# Mutating a helical minibinder against a Chloroflexota anti-sigma factor antagonist

The starting design was a 69-residue minibinder that laid two helices against an anti-sigma factor antagonist from Chloroflexota. All structures here were computed, and every verdict on binding is a prediction drawn from the modeled interface, not a measurement.

Target sequence: MEITITTTGVIDQIIITGSIDALTAPQLINTINAHIHDGHPNVIADFSKVEFMSSAGLRAILASVKEARANGGDFRLAAPQPNVEKVLKMSGFHNIVKVFTNVDDALASFESQNNG

Starting design: SFADEISAVMAKYDRKFARLMALLSRYEALGPGNRPARRQIARTWRRLKRALKRMSRQLRSILRREAAQ

The two are predicted to dock like this:
């Protein structure tokens, strides 16, 4: 699993490549938490290159939403592949995390909301 | 604590999620020609999906209560 981070203004775009499972999720959680605690609580997880996600990935999403909102921001998903999108819908997690078809829509969602 | 509430829900969630994914794999492996077996899997799968959605609403509620504190 590889993680690449790009910052646009006050929004971190975290690009994840590969699989999110019990072996890889701790690194993802730690990376996201470090950025939130460093003053970047507005996070877009770019899922365009995520090929597989287990329930450990759902746990990571939940933890990231919790941490971002506790720090005055939000954690949002962009561009999930069809298999991951199906998992999010079947699991009901689309009711917990905001999911966007592409990164540009996720970026725009932060600009249209004046959240503290 | 809210962390304990989340952990308790997620423990049940993980077990049901694993079972749901196993049933989906069986459903796809049967193919469209085995309708009775697919219908039986689909009934169980729908029950699991409803349970997972109920648990996701519990998680959302826990997060909202924590934010209101």
């Amino acid at each position: 699993m590889e993680i690449t981070i790009t910052t646009t203004g006050v929004i971190d775009q975290i690009i994840i490549t590969g699989s999110i499972d019990a072996l890889t999720a701790p690194q993802l959680i730690n990376t996201i938490n470090a950025h939130i605690h460093d003053g970047h609580p507005n996070v877009i997880a770019d899922f365009s290159k995520v090929e597989f996600m287990s329930s450990a990935g759902l746990r990571a999403i939940l933890a990231s939403v919790k941490e971002a909102r506790a720090n005055g921001g939000d954690f949002r998903l962009a561009a999930p592949q069809p298999n991951v999108e199906k998992v999010l819908k079947m699991s009901g997690f689309h009711n917990i995390v905001k999911v966007f078809t592409n990164v540009d829509d996720a970026l725009a969602s932060f600009e249209s909301q004046n959240n503290g | 604590s809210f962390a304990d509430e989340i952990s308790a829900v997620m423990a049940k969630y993980d077990r049901k999620f694993a079972r749901l994914m196993a049933l989906l794999s069986r459903y796809e492996a049967l193919g469209p020609g085995n309708r009775p077996a697919r219908r039986q899997i689909a009934r169980t799968w729908r029950r699991l999906k409803r349970a997972l959605k109920r648990m996701s609403r519990q998680l959302r509620s826990i997060l909202r209560r924590e934010a209101a504190q």

On binder helix 1, M10, Y13 and F17 covered a largely nonpolar patch including target L58, L62, V87 and F93, while D14 formed a salt bridge with target R59. Binder L20, W45 and K49 surrounded target M90. Along helix 2, S56 met target G92, L59 rested against target L62, F93 and I96, and E66 paired with target K66.

Each design was made from the baseline, the best design up to that point, and compared with it. Mutations always refer to the binder.

## 1. L59→F and R60→I

This pair on helix 2 ranked worse, and the model could not place the binder reliably. L59 had sat against target L62, F93 and I96, while R60 only grazed target N95 and I96. A phenyl ring may have been too bulky there, but the two mutations were not separated.

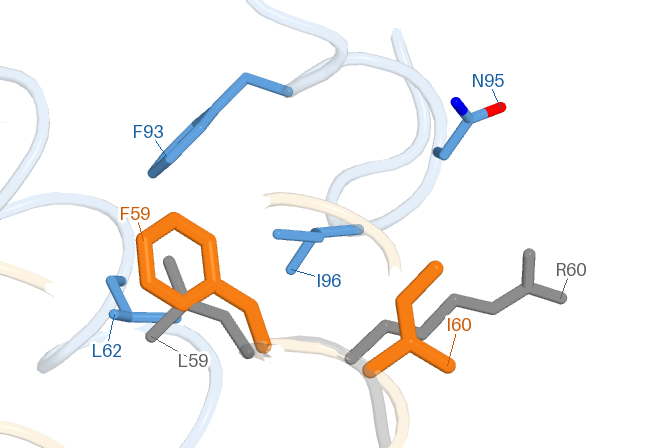
L59→F and R60→I near target L62, F93, N95 and I96, with old side chains gray, new ones orange and target residues blue. Dashes in these pictures mark polar contacts in a single prediction; some don't hold up in repeat predictions, and the text doesn't count them.

## 2. L20→W

L20→W left the ranking about the same and was not kept. Both side chains leaned on target M90, so the larger ring found no new partner. Elsewhere, binder E28 gained a salt bridge with target K86 and Y13 lost contact with target S91.

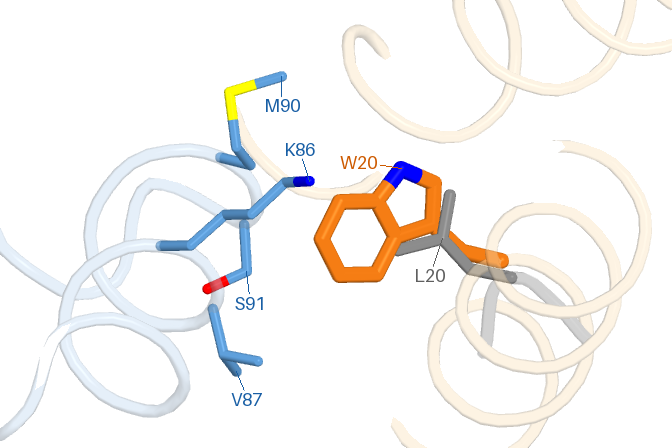
L20→W with target K86, V87, M90 and S91.

## 3. S7→E and A67→L

With S7→E and A67→L, the design ranked far better and became the baseline. Neither original residue had a lasting contact. E7 now formed a salt bridge with target R59, and L67 reached target R69 and A70, where leucine can cover nonpolar carbon atoms. Binder F2 also settled against target K66. The gain plausibly came from a longer interface, though neither mutation was tested alone here.

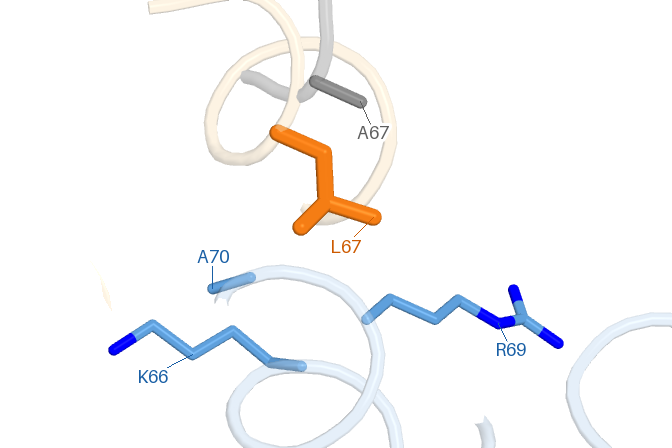
A67→L with target K66, R69 and A70.

## 4. F2→L

Changing F2 to leucine ranked far worse. The ring near the start of helix 1 had covered target L62 and K66, whereas leucine held no lasting contact. The smaller side chain probably could not span the gap.

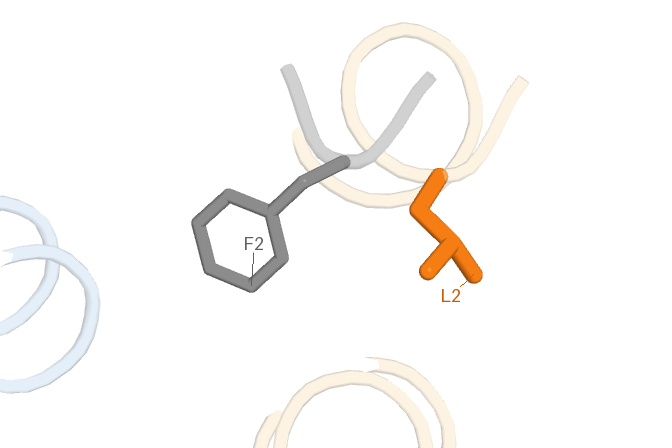
F2→L, with the old binder overlaid on the new pose and no target residue close enough to draw.

## 5. M21→L

M21→L ranked better and was carried forward. Both residues on helix 1 touched target F52 and V87, so the contacts did not explain the gain. Leucine's lower flexibility may have suited this nonpolar spot.

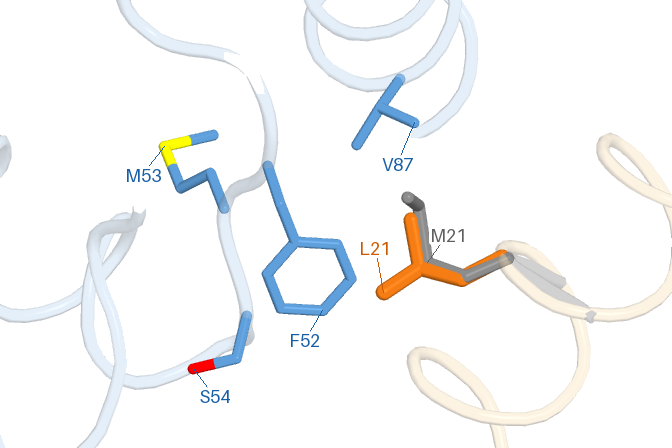
M21→L with target F52, M53, S54 and V87.

## 6. F2→E, M10→D, F17→Q and E66→Y

These four mutations ranked far worse, leaving no dependable model of the complex. F2, M10 and F17 had together covered target L58, L62 and V87, and E66 had lain against target K66. Making three hydrophobic contacts polar likely did the damage, although no single mutation could be blamed.

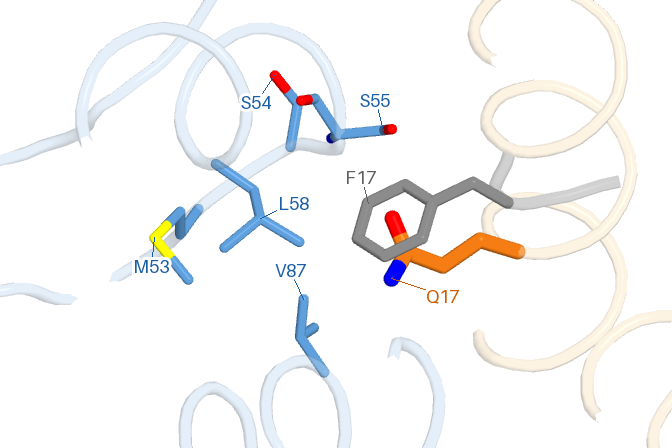
F17→Q with target M53, S54, S55, L58 and V87.

## 7. F2→L, P36→R, W45→L and K49→S

This combination ranked about level with the baseline and was set aside. L45 kept tryptophan's contact with target M90, and S49 touched that residue while adding a hydrogen bond to its backbone. Position 36 stayed clear of the target. L2 again lost the ring's contacts, so the other mutations may have offset a cost that was large in design 4.

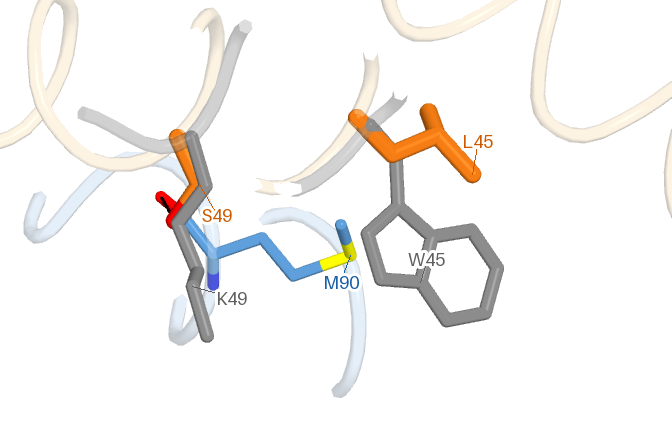
K49→S and W45→L with target M90.

## 8. I6→S, Y13→V, K49→S and S56→A

Together these ranked better, giving a new baseline. S49 again hydrogen-bonded to the backbone of target M90. A56 stayed against target G92 but gave up serine's hydrogen bond to the backbone of target S91. S6 only brushed target L62, which isoleucine had contacted, and V13 skimmed target L58, where tyrosine had by then no stable contact.

Binder M10 gained target L62, F17 gained target S91 and L59 gained target I96. Smaller side chains may have let the helices seat more closely, but the credit belongs to the group.

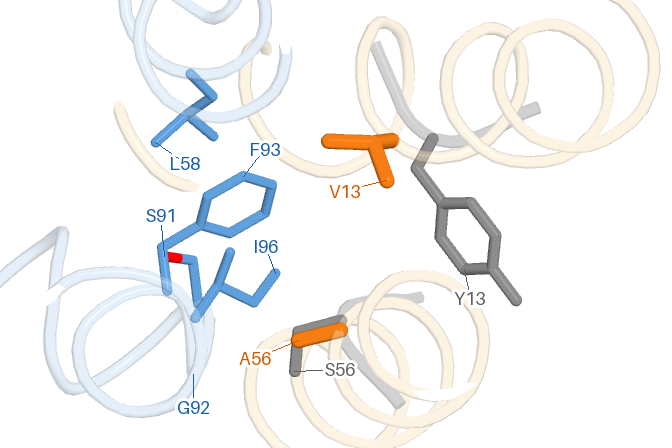
S56→A and Y13→V with target L58, S91, G92, F93 and I96.

## 9. E7→D, L59→I, R60→E and E66→D

The ranking hardly moved with this set, so the baseline stood. D7 preserved the salt bridge with target R59 and D66 formed one with target K66, suggesting that shorter acids could reach both. E60 lost arginine's hydrogen bond to the backbone of target N95. I59 kept target L62 and I96 but left target F93 to binder M10.

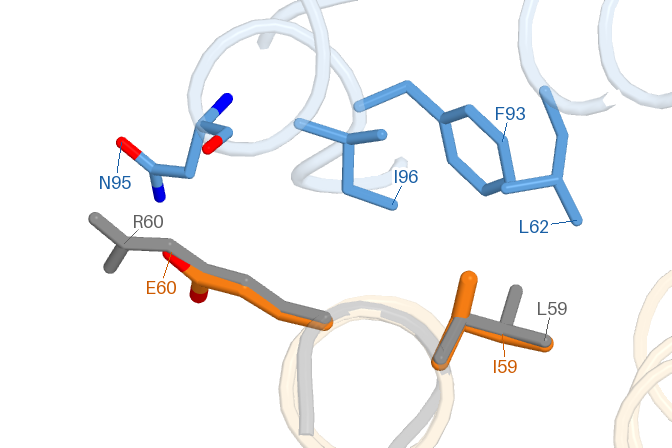
L59→I and R60→E with target L62, F93, N95 and I96.

## 10. F2→I

Isoleucine in place of F2 ranked far worse. Like leucine, it failed to maintain contact with target L62 and K66. Hydrophobicity alone seemed insufficient here without the ring's reach and broad face.

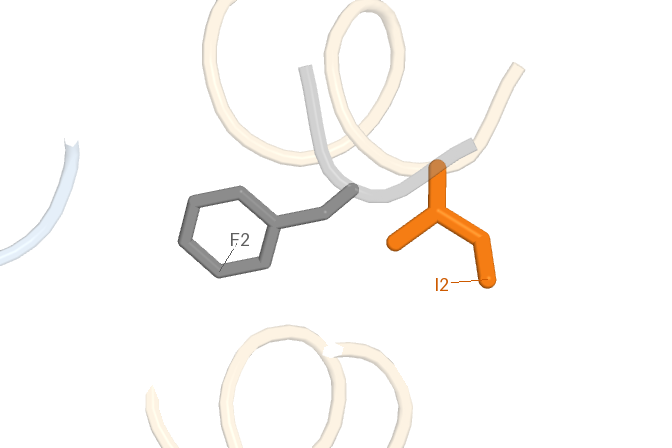
F2→I, with the old binder overlaid on the new pose and no target residue close enough to draw.

## 11. M10→G, L20→Y, R60→T and L67→D

This design ranked far worse, and its binding position was uncertain. M10 had spanned target L58, R59 and L62, which glycine has no side chain to cover. L20 had touched target M90, R60 target N95, and L67 target R69 and A70. Lost hydrophobic coverage was a likely cause, with each mutation's share unknown.

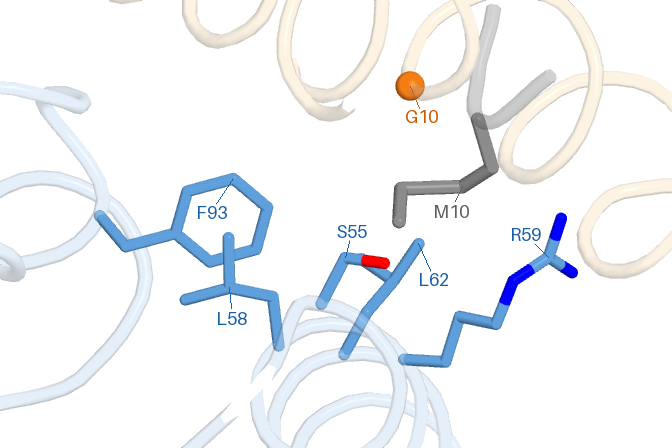
M10→G, overlaid on the earlier design's pose, with target S55, L58, R59, L62 and F93.

## 12. E7→S

Reverting E7 to serine made little difference to the ranking, and E7 was retained. The salt bridge with target R59 gave way to a glancing contact. That bridge thus appeared dispensable, perhaps because binder D14 already paired with the same arginine. This hints that A67→L mattered more in design 3, though the baseline had since changed.

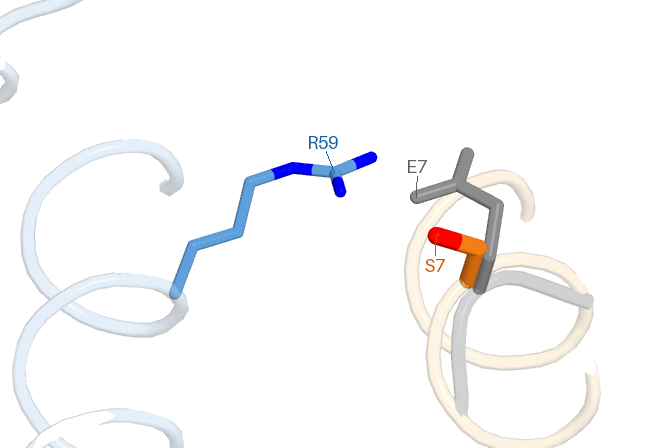
E7→S with target R59.

## 13. M10→L, L20→I, K53→D and E66→M

A far worse ranking followed these mutations, with no trustworthy pose. Previously, M10 had lain across target L58, R59 and L62, L20 and K53 had flanked target M90, and E66 had met target K66. Branched leucine may have fitted poorly in methionine's place, or aspartate may have been ill suited beside target M90.

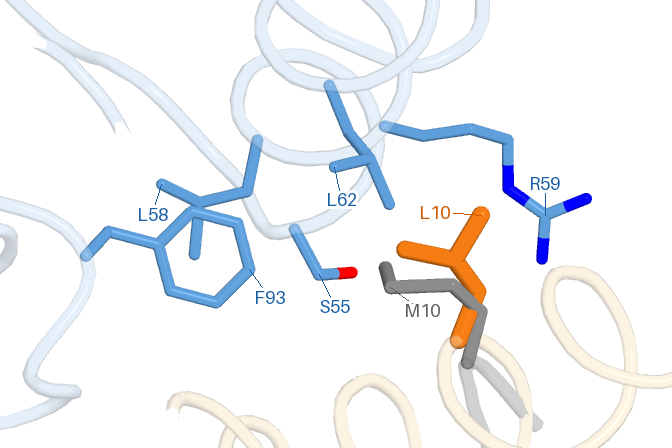
M10→L with target S55, L58, R59, L62 and F93.

## 14. L24→D and W45→L

L24→D with W45→L ranked about even and was not adopted. Position 24 on helix 1 traded contact with target M90 for a salt bridge with target K86, which binder E28 also engaged. L45 still touched target M90. The new charge pairs may simply have balanced the lost nonpolar contact.

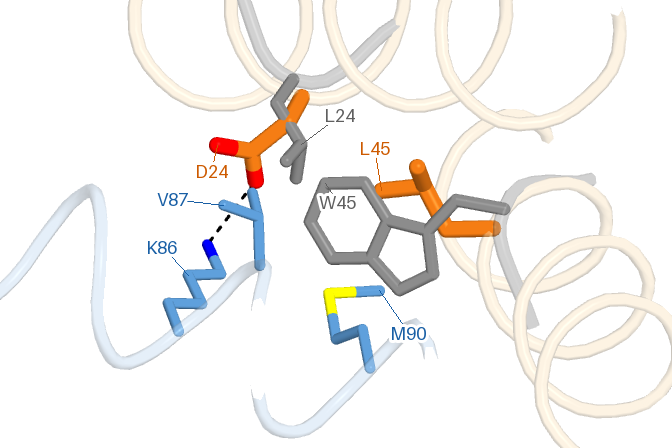
L24→D and W45→L with target K86, V87 and M90.

## 15. A56→G

Removing the methyl group with A56→G ranked worse. Alanine had rested on target G92, whereas glycine only skirted target S91 and I96. Binder M10 and F17 also lost contact with target L58. A small side chain probably helped seat helix 2 against the target loop, and glycine also tends to destabilize helices.

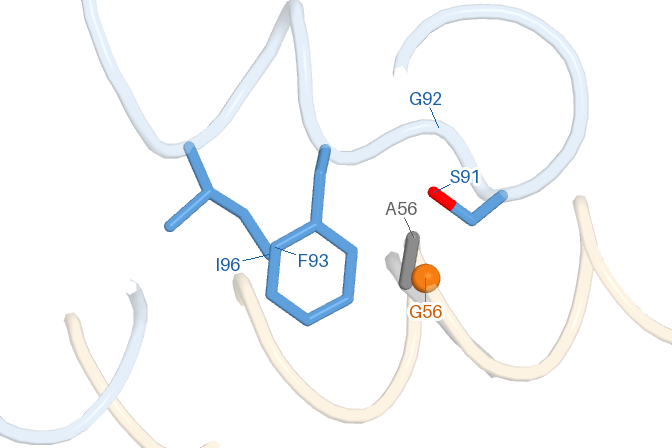
A56→G with target S91, G92, F93 and I96.

## 16. L59→I

On its own, L59→I ranked essentially the same, so leucine stayed. As in design 9, isoleucine held target L62 and I96 while binder M10 picked up target F93. The patch apparently accepted either medium-sized aliphatic residue.

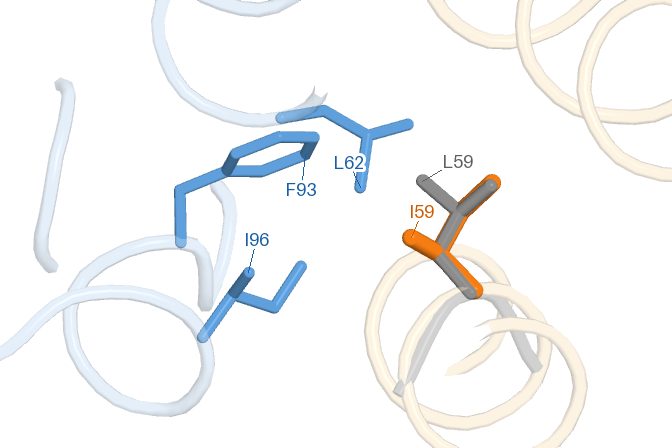
L59→I with target L62, F93 and I96.

## 17. F2→D, D14→G, F17→S and L59→M

The variant carrying these four ranked far worse and could not be docked with confidence. F17 had covered target S54, S55, L58, V87 and S91, and D14 had bonded to target S55 and R59. F2 and L59 had both touched target L62. Losing two rings and a polar anchor probably stripped too much from the interface.

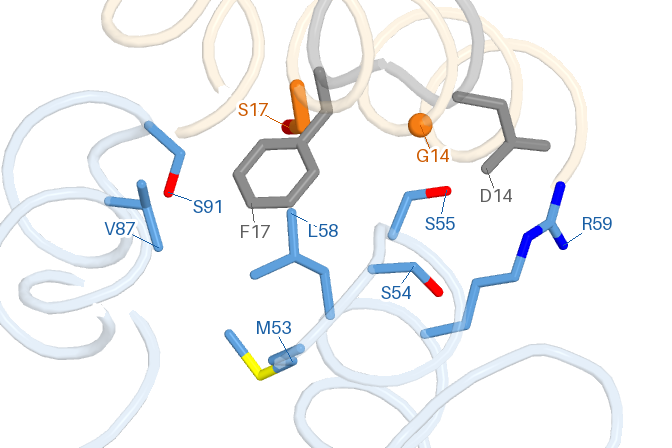
F17→S and D14→G, overlaid on the earlier design's pose, with target M53, S54, S55, L58, R59, V87 and S91.

## 18. E7→Q, D14→S, L24→M and L52→I

This set ranked far worse, with the complex left unresolved. L24 had touched target M90, and L52 target S91. The mutations also removed both acids paired with target R59. Since losing E7 alone was tolerated, losing D14 or both acids is a plausible cause, though the other mutations could have contributed.

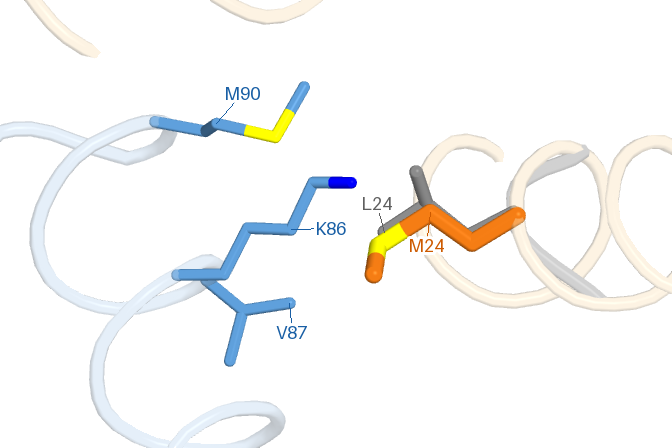
L24→M, overlaid on the earlier design's pose, with target K86, V87 and M90.

## The resulting binder and what the target favors

Design 8 was the best overall and ranked far better than the start, with a confidently predicted interface. It carried I6→S, S7→E, Y13→V, M21→L, K49→S, S56→A and A67→L.

Final design: SFADESEAVMAKVDRKFARLLALLSRYEALGPGNRPARRQIARTWRRLSRALKRMARQLRSILRRELAQ

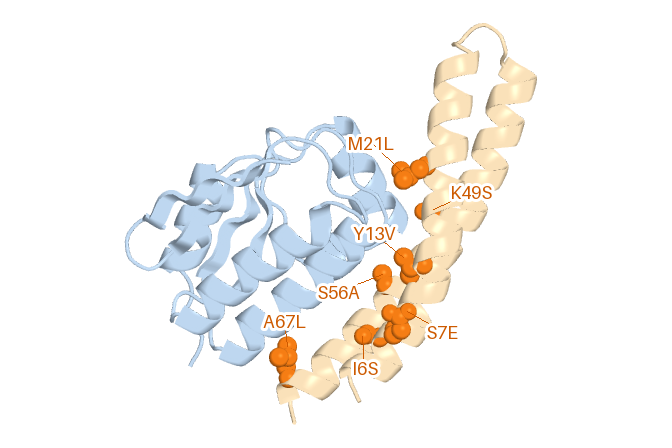
The whole final complex, with the target pale blue, the binder pale orange and side chains that differ from the start as orange spheres.

The predictions favored broad hydrophobic coverage of the target. The clearest single-mutation evidence supported phenylalanine at binder position 2 against target L62 and K66, leucine over methionine at 21 near target F52, and alanine over glycine at 56 against target G92. Either leucine or isoleucine served at 59.

Evidence from grouped mutations supported keeping M10 and F17 over target L58, L67 beside target R69 and A70, and the acidic D14 facing target R59. Around target M90, serine at 49 offered a backbone hydrogen bond, while positions 20, 24 and 45 accepted some variation. Extra salt bridges brought no clear predicted benefit.

The predictions argued against aliphatic replacements for F2 and glycine at 56. They also disfavored combinations that put polar or tiny residues on the hydrophobic face or left target R59 without an acidic partner.